The target is the plasmid mobilization relaxosome protein MobC from Treponema sp., possibly a single domain of it: MNKSRPNKITFRLSDVELKAFKQRVEKSGYNNQQFLAKVIFQKPVIEKEAVKALMFELKKQGVNLNQIARSCNSGNTELEKQRILQTIQNLEVIYGRIQSY

The starting design is a 63-residue helical minibinder: SKKEQEKNYKKLKKKLEKKIKKAKSDKDEVKANVETLREAAKLLDNGEITIEAIKKIFVPYLQ

This is the structural model for those sequences.
Amino acid sequence: MNKSRPNKITFRLSDVELKAFKQRVEKSGYNNQQFLAKVIFQKPVIEKEAVKALMFELKKQGVNLNQIARSCNSGNTELEKQRILQTIQNLEVIYGRIQSY
Amino acid sequence: SKKEQEKNYKKLKKKLEKKIKKAKSDKDEVKANVETLREAAKLLDNGEITIEAIKKIFVPYLQ
Repeated sequence: MNKSRPNKITFRLSDVELKAFKQRVEKSGYNNQQFLAKVIFQKPVIEKEAVKALMFELKKQGVNLNQIARSCNSGNTELEKQRILQTIQNLEVIYGRIQSY
Repeated sequence: SKKEQEKNYKKLKKKLEKKIKKAKSDKDEVKANVETLREAAKLLDNGEITIEAIKKIFVPYLQ
């Protein structure tokens, strides 16, 4: 439990905005307080530096694929397959982070 | 769209299957996977295919 939540902020919503808010809260399974706290404070804010880091990781996967294509003639086939699978898994993690926001 | 994503899934899956059938060595198969995955990555960046679709296409050939 938070020690106390004595501060209050008041907002006004149009009828359309209120309907949308109620639908999102209902779908979430939380009450208004819990839902707002999760949206504002617990969902990661994507900072510019975090976006740059994700784009850098994505570029690295492109470099990995290019290296695999260049090394196909001389490499261990089983090792190359594992590198492709790892690349797919890395893309899944990167894309999942972007999509969760 | 879901319809466009399904179209791209089927197209990419068929492309990989065709390249694997034509492959004469394990090296050719690795090359086919890499080339097709590169195309899949471009579609993923544009929201034109899903991660689940990519896994369905490639994992069977990489295990």

The site on MobC is almost entirely helical. It offers hydrophobic side chains, including M55, L58, L65, I68, I84, L85, I88, L91 and Y95, alongside the small G62 and A69, charged residues such as K81 and E92, and a loop at G75. All structures and binding effects described here are computed, and experiments would be needed to confirm them. Mutations are always in the binder, which begins without a reliably modelled position on the target.

## Trial 1: K31L

K31L replaces a lysine in binder helix 2, whose contacts cannot be assigned in the starting design, with leucine. The mutation is predicted to weaken binding and is dropped. The variant has no dependable placement either, so contacts cannot explain the loss.

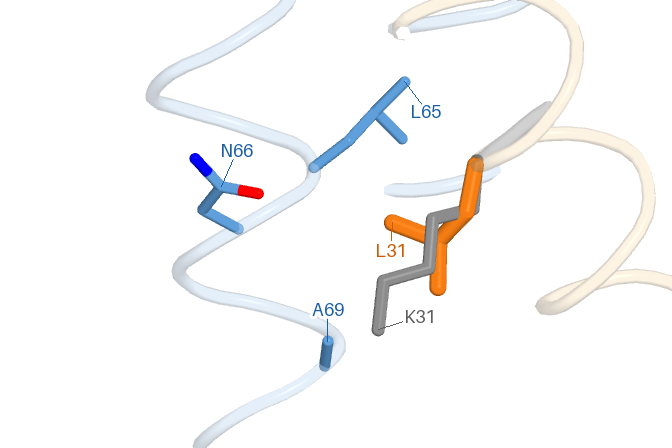
K31L with the two designs superimposed, showing the old side chain in gray, the new one in orange and target residues L65, N66 and A69 in blue. Throughout, dashed lines are the polar contacts of just the one model drawn; a bond that most other predictions lack is treated as absent in the text.

## Trial 2: L44V

L44V puts a shorter, beta-branched side chain in helix 2, where the leucine has no established partner. Predicted affinity falls relative to the starting design, and L44 stays. The binder's position remains uncertain. Valine's shorter reach or lower helix propensity may be responsible.

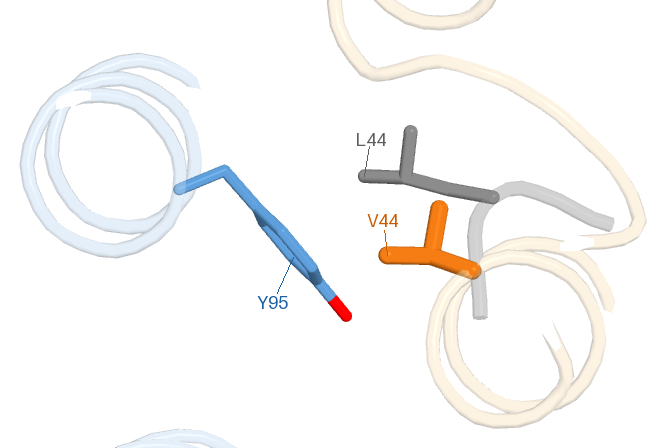
L44V beside target residue Y95.

## Trial 3: L37V and Y61F

L37V shortens a leucine in helix 2, and Y61F removes a hydroxyl in helix 3. Neither original residue has contacts that can be trusted. By the model, the pair is less likely to bind than the starting design, which remains the best design so far. No clear binding mode emerges, and the two effects cannot be separated.

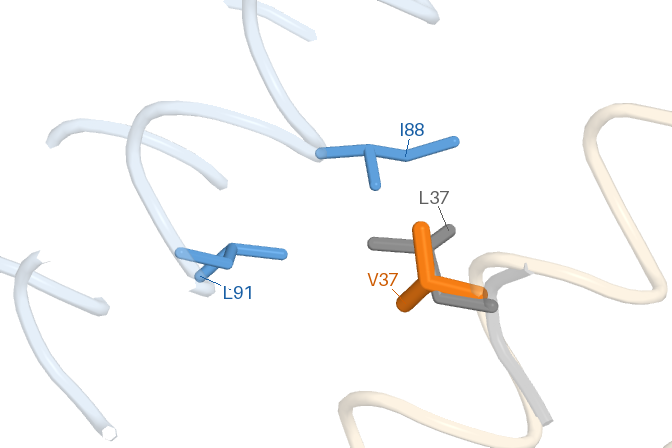
L37V with target residues I88 and L91, the two designs superimposed.

## Trial 4: A41I and D45M

A41I and D45M place larger hydrophobic side chains one turn apart on helix 2, replacing an alanine and an aspartate with no defined contacts. Predicted affinity rises sharply, and this becomes the best design so far.

The binder now adopts a well-defined position. Its I41 rests against target Q61 and L91, while M45 meets target M55 and L58. The pair probably supplies a hydrophobic anchor, adding bulk at 41 and removing a charge that would be costly to bury at 45. Neither mutation is tested alone, so the credit belongs to the pair.

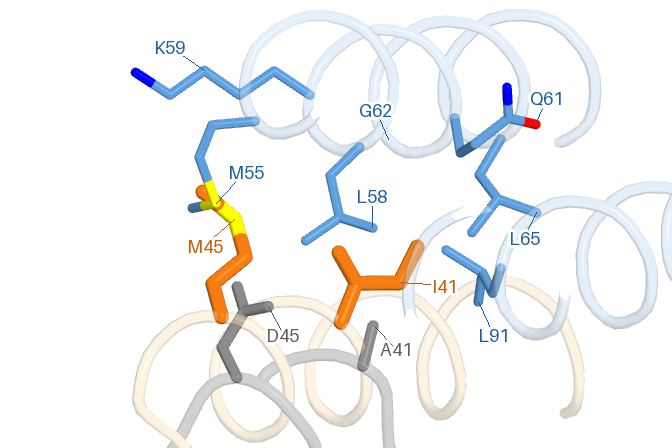
A41I and D45M among target residues M55, L58, K59, Q61, G62, L65 and L91.

## Trial 5: I51R

In helix 3, I51 lies against target L91, E92 and Y95, and I51R makes it long and positively charged. The mutation is predicted to weaken binding greatly, so isoleucine is kept. The model can no longer place the binder reliably. Although arginine could in principle pair with target E92, this position seems to need compact nonpolar packing against the neighboring leucine and tyrosine.

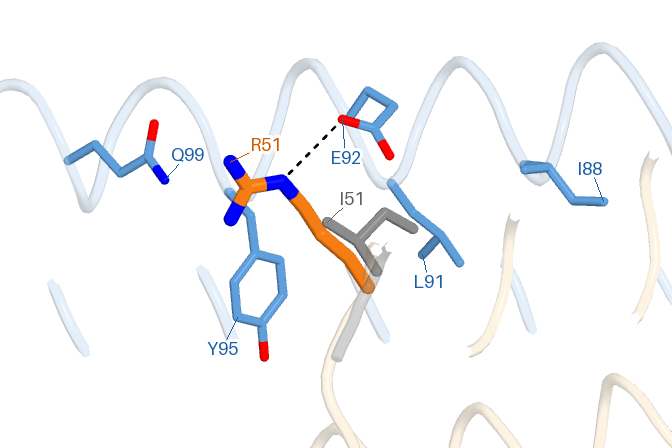
I51R with target residues I88, L91, E92, Y95 and Q99.

## Trial 6: K55N and L62Q

K55N replaces a lysine that forms a salt bridge with target E92. L62Q puts a polar amide where leucine contacts target K81, I84 and L85. By the model, this variant is far less likely to bind than the best design so far, and both mutations are discarded. Its docking becomes uncertain. Losing the charge pair, losing the hydrophobic packing, or both could account for that.

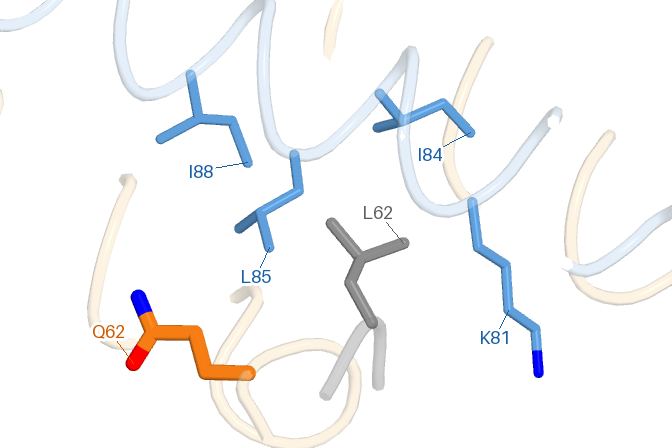
L62Q with target residues K81, I84, L85 and I88, the two designs superimposed.

## Trial 7: I51M and L62Y

I51M puts a flexible methionine where isoleucine meets target L91, E92 and Y95, while L62Y puts an aromatic ring where leucine meets target K81, I84 and L85. Predicted affinity falls steeply, and neither is kept. No dependable interface remains. Both replacements are largely hydrophobic, which suggests that shape matters at one or both positions.

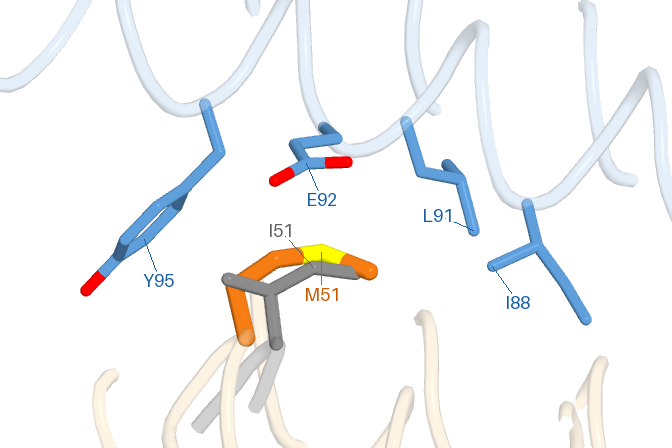
I51M with target residues I88, L91, E92 and Y95.

## Trial 8: K27R and V59S

K27R changes a helix 2 lysine that only grazes target C72, N73, S74, G75 and T77. V59S changes a helix 3 valine that rests on target L85. Together they are predicted to weaken binding severely and are set aside. The binder loses its defined placement. Serine would plausibly cover the target leucine less well, but the arginine could also be responsible.

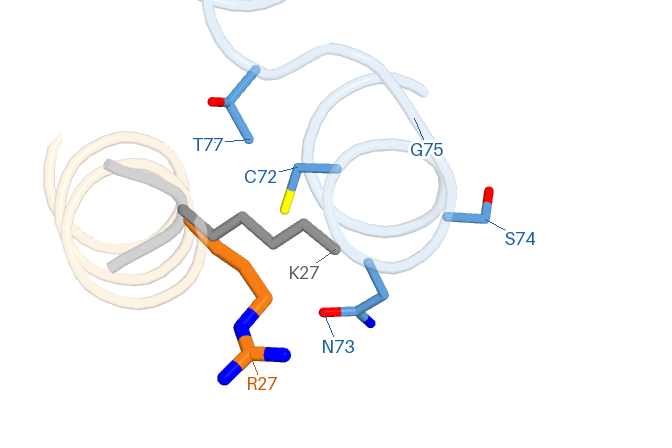
K27R near target residues C72, N73, S74, G75 and T77.

## Trial 9: L62Y

L62Y now comes alone, replacing the leucine that sits against target K81, I84 and L85. The variant is much less likely to bind, by the model, and L62 stays. Again the complex has no reliable arrangement, perhaps because tyrosine's rigid ring and hydroxyl fit this patch poorly. This mutation is enough to produce a large loss like that in trial 7, leaving the effect of I51M unknown.

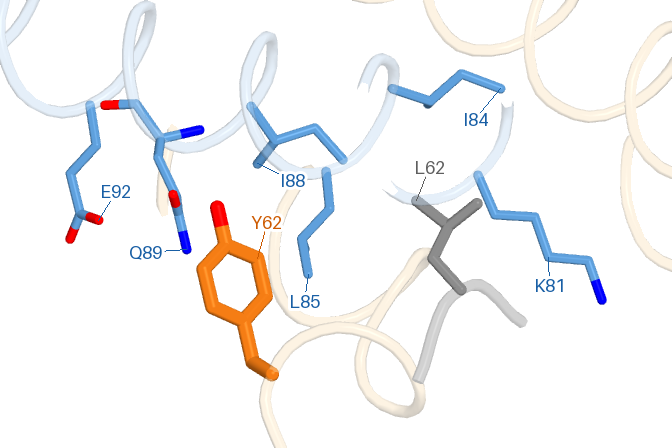
L62Y with target residues K81, I84, L85, I88, Q89 and E92, the two designs superimposed.

## Trial 10: K27R

K27R alone preserves the positive charge of the lysine that brushes the target around C72 to T77. Predicted affinity falls a long way, so lysine is retained. The binder's position becomes uncertain, a result that the light original contacts do not explain. Arginine's broader tip may be hard to accommodate near the target loop. The loss in trial 8 therefore cannot be pinned on V59S.

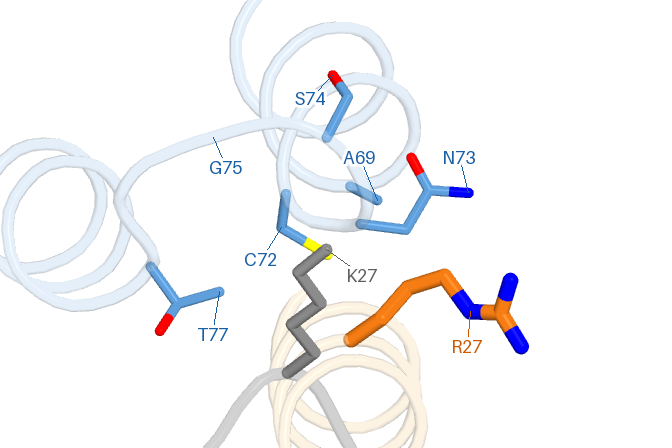
K27R with target residues A69, C72, N73, S74, G75 and T77.

## Trial 11: V34S

V34, in helix 2, touches target L65, A69 and I84, and V34S makes it smaller and polar. The mutation is predicted to strengthen binding and joins A41I and D45M in the best design so far.

S34 hydrogen-bonds to the backbone of target L65 and fits against I68 and A69. Elsewhere, binder K31 gains contact with target A69 and binder R38 hydrogen-bonds to the backbone of target G62, although binder F58 loses contact with target I88. A likely explanation is that the small serine lets helix 2 settle more snugly while its hydroxyl finds a polar partner.

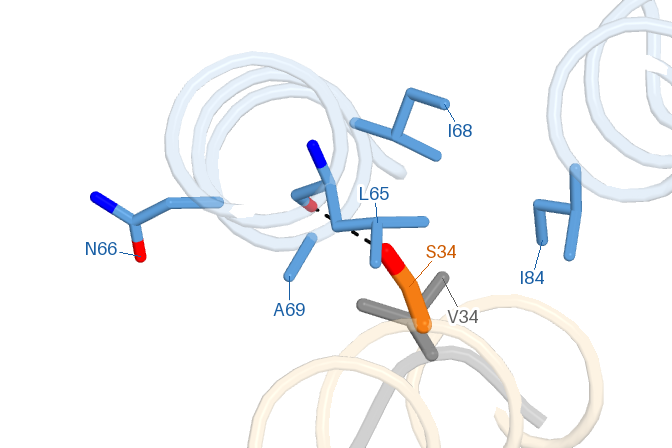
V34S among target residues L65, N66, I68, A69 and I84.

## Trial 12: T36I and L44M

T36I replaces a threonine with no consistent target contact, and L44M replaces a leucine that leans on target Y95. Predicted affinity is essentially unchanged, so the pair is not adopted.

I36 also lacks a steady partner, while M44 reaches target L58 and L91 as well as Y95. Binder K27 gains a hydrogen bond to the backbone of target N73, but R38 loses its bond to target G62 and V59 leaves target L85. These gains and losses may offset each other.

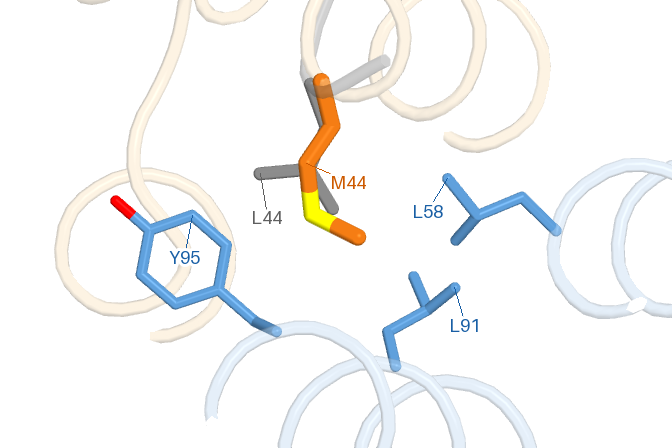
L44M with target residues L58, L91 and Y95.

## Trial 13: L44V and L62I

L44V and L62I exchange two leucines for beta-branched residues. L44 touches target Y95, and L62 touches target K81, I84 and L85. By the model, the variant is far less likely to bind, and both leucines stay.

The new side chains keep the same partners, and binder K27 gains a bond to the backbone of target N73. However, binder R38, M45 and V59 lose their respective contacts with target G62, K59 and L85. Branching near the backbone may disturb how the helices sit, though either mutation could be the cause.

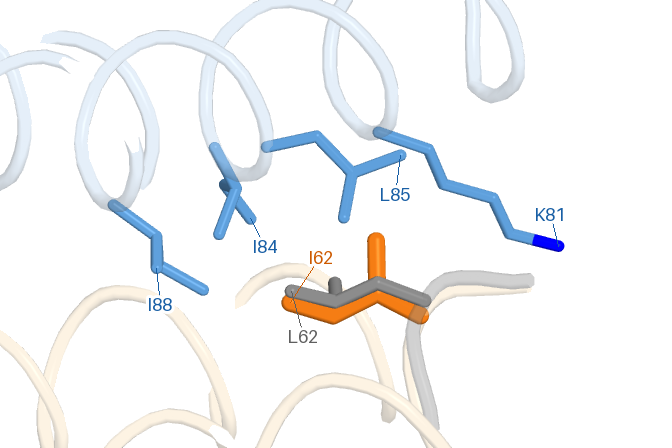
L62I with target residues K81, I84, L85 and I88.

## Trial 14: V30L

V30L enlarges a helix 2 valine that lies against target E80 and K81. It is predicted to weaken binding substantially and is dropped. L30 contacts target K81 and I84, and the binder shifts. Its S34 loses the hydrogen bond to target L65 and the contact with I68, and its R38 loses the bond to target G62. The extra bulk probably pushes helix 2 out of its close fit.

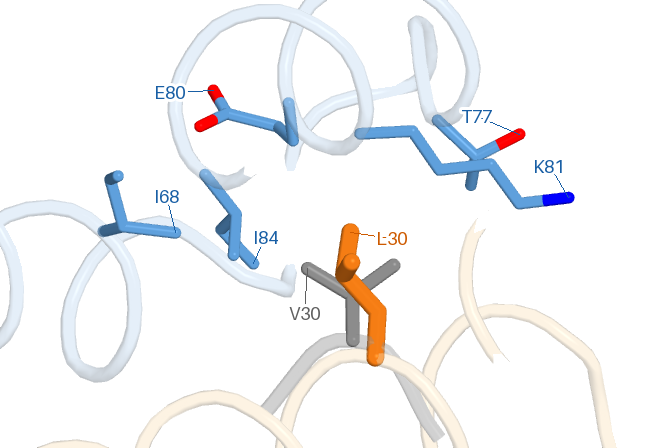
V30L among target residues I68, T77, E80, K81 and I84.

## Trial 15: N33V

N33V puts a nonpolar side chain where asparagine only skims target I84. The model finds the variant about as likely to bind as the best design so far, which keeps N33. V33 makes fuller contact with target I84, but binder S34 loses target I68 and binder R38 loses its bond to target G62. The local gain appears to be cancelled farther along the helix.

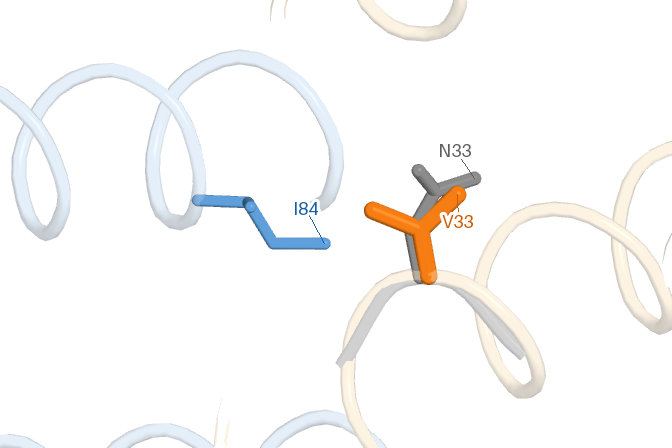
N33V beside target residue I84.

## Trial 16: K2E and L44M

K2E reverses a charge in helix 1, where the lysine has no lasting target contact, and L44M again replaces the leucine touching target Y95. Predicted affinity rises, and both mutations are kept.

M44 contacts target L91 and Y95, while E2 has no steady target partner. Methionine may extend the hydrophobic patch, and glutamate near the start of a helix may stabilize it or improve the overall charge balance. Because L44M gives no net gain alongside T36I, and neither mutation here is tested alone, the source of the improvement remains open.

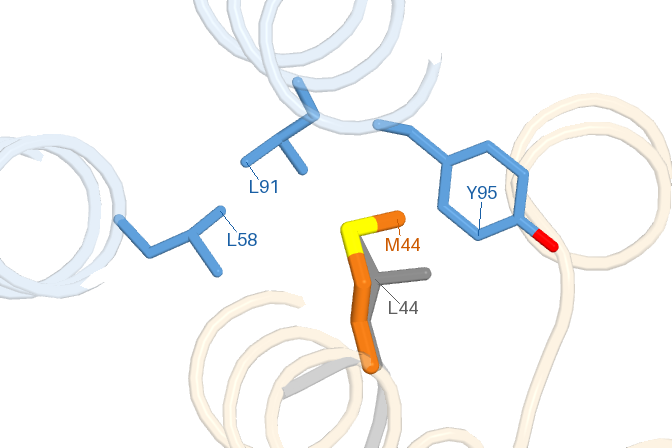
L44M alongside target residues L58, L91 and Y95.

## The resulting design

The overall best design comes from trial 16 and carries K2E, V34S, A41I, L44M and D45M. It has a confidently modelled interface and is predicted to bind far more strongly than the starting design.

Its sequence is: SEKEQEKNYKKLKKKLEKKIKKAKSDKDEVKANSETLREAIKLMMNGEITIEAIKKIFVPYLQ

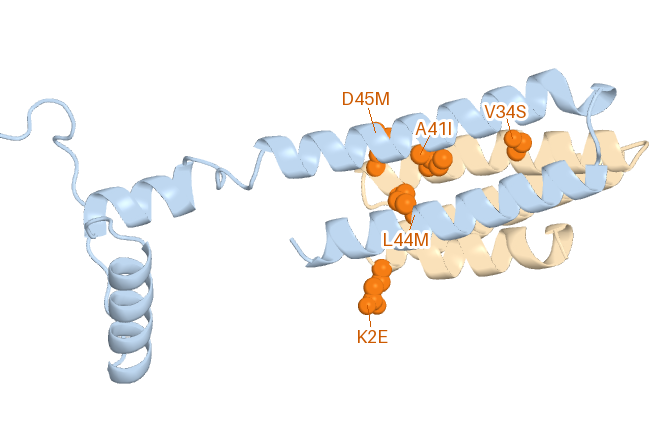
The whole final complex, with the target in pale blue, the binder in pale orange and side chains that differ from the start as orange spheres.

## What MobC wants from a binder

The predictions favor a hydrophobic face shared between binder helices 2 and 3. On helix 2, I41 and M45, which together bring the largest predicted gain, cover target M55, L58, K59, Q61 and L91. Binder L37 meets target L65 and I88, and M44 extends the patch to target Y95. Position 44 accommodates leucine or methionine, whereas both variants containing valine there fare worse. On helix 3, the favored arrangement has I51 against target L91 and Y95, K55 paired with target E92, V59 on target L85, and L62 against target K81, I84 and L85.

Earlier in helix 2, the predictions favor small side chains and hydrogen bonds to the target backbone. Valine suits position 30, and serine at 34 bonds to target L65. On either side, the longer R38 reaches the backbone of target G62, and K27 reaches that of target C72, N73 and G75.

The single mutations argue against arginine at 27 or 51, leucine at 30 and tyrosine at 62, and, from the starting design only, against leucine at 31. Every variant that replaces L62 has much lower predicted affinity, although glutamine and isoleucine appear only in pairs. Added hydrophobicity at 33, or at 36 alongside L44M, brings no net benefit. Overall, the model favors nonpolar bulk around positions 41 to 45 and a close, uncrowded fit around 30 and 34.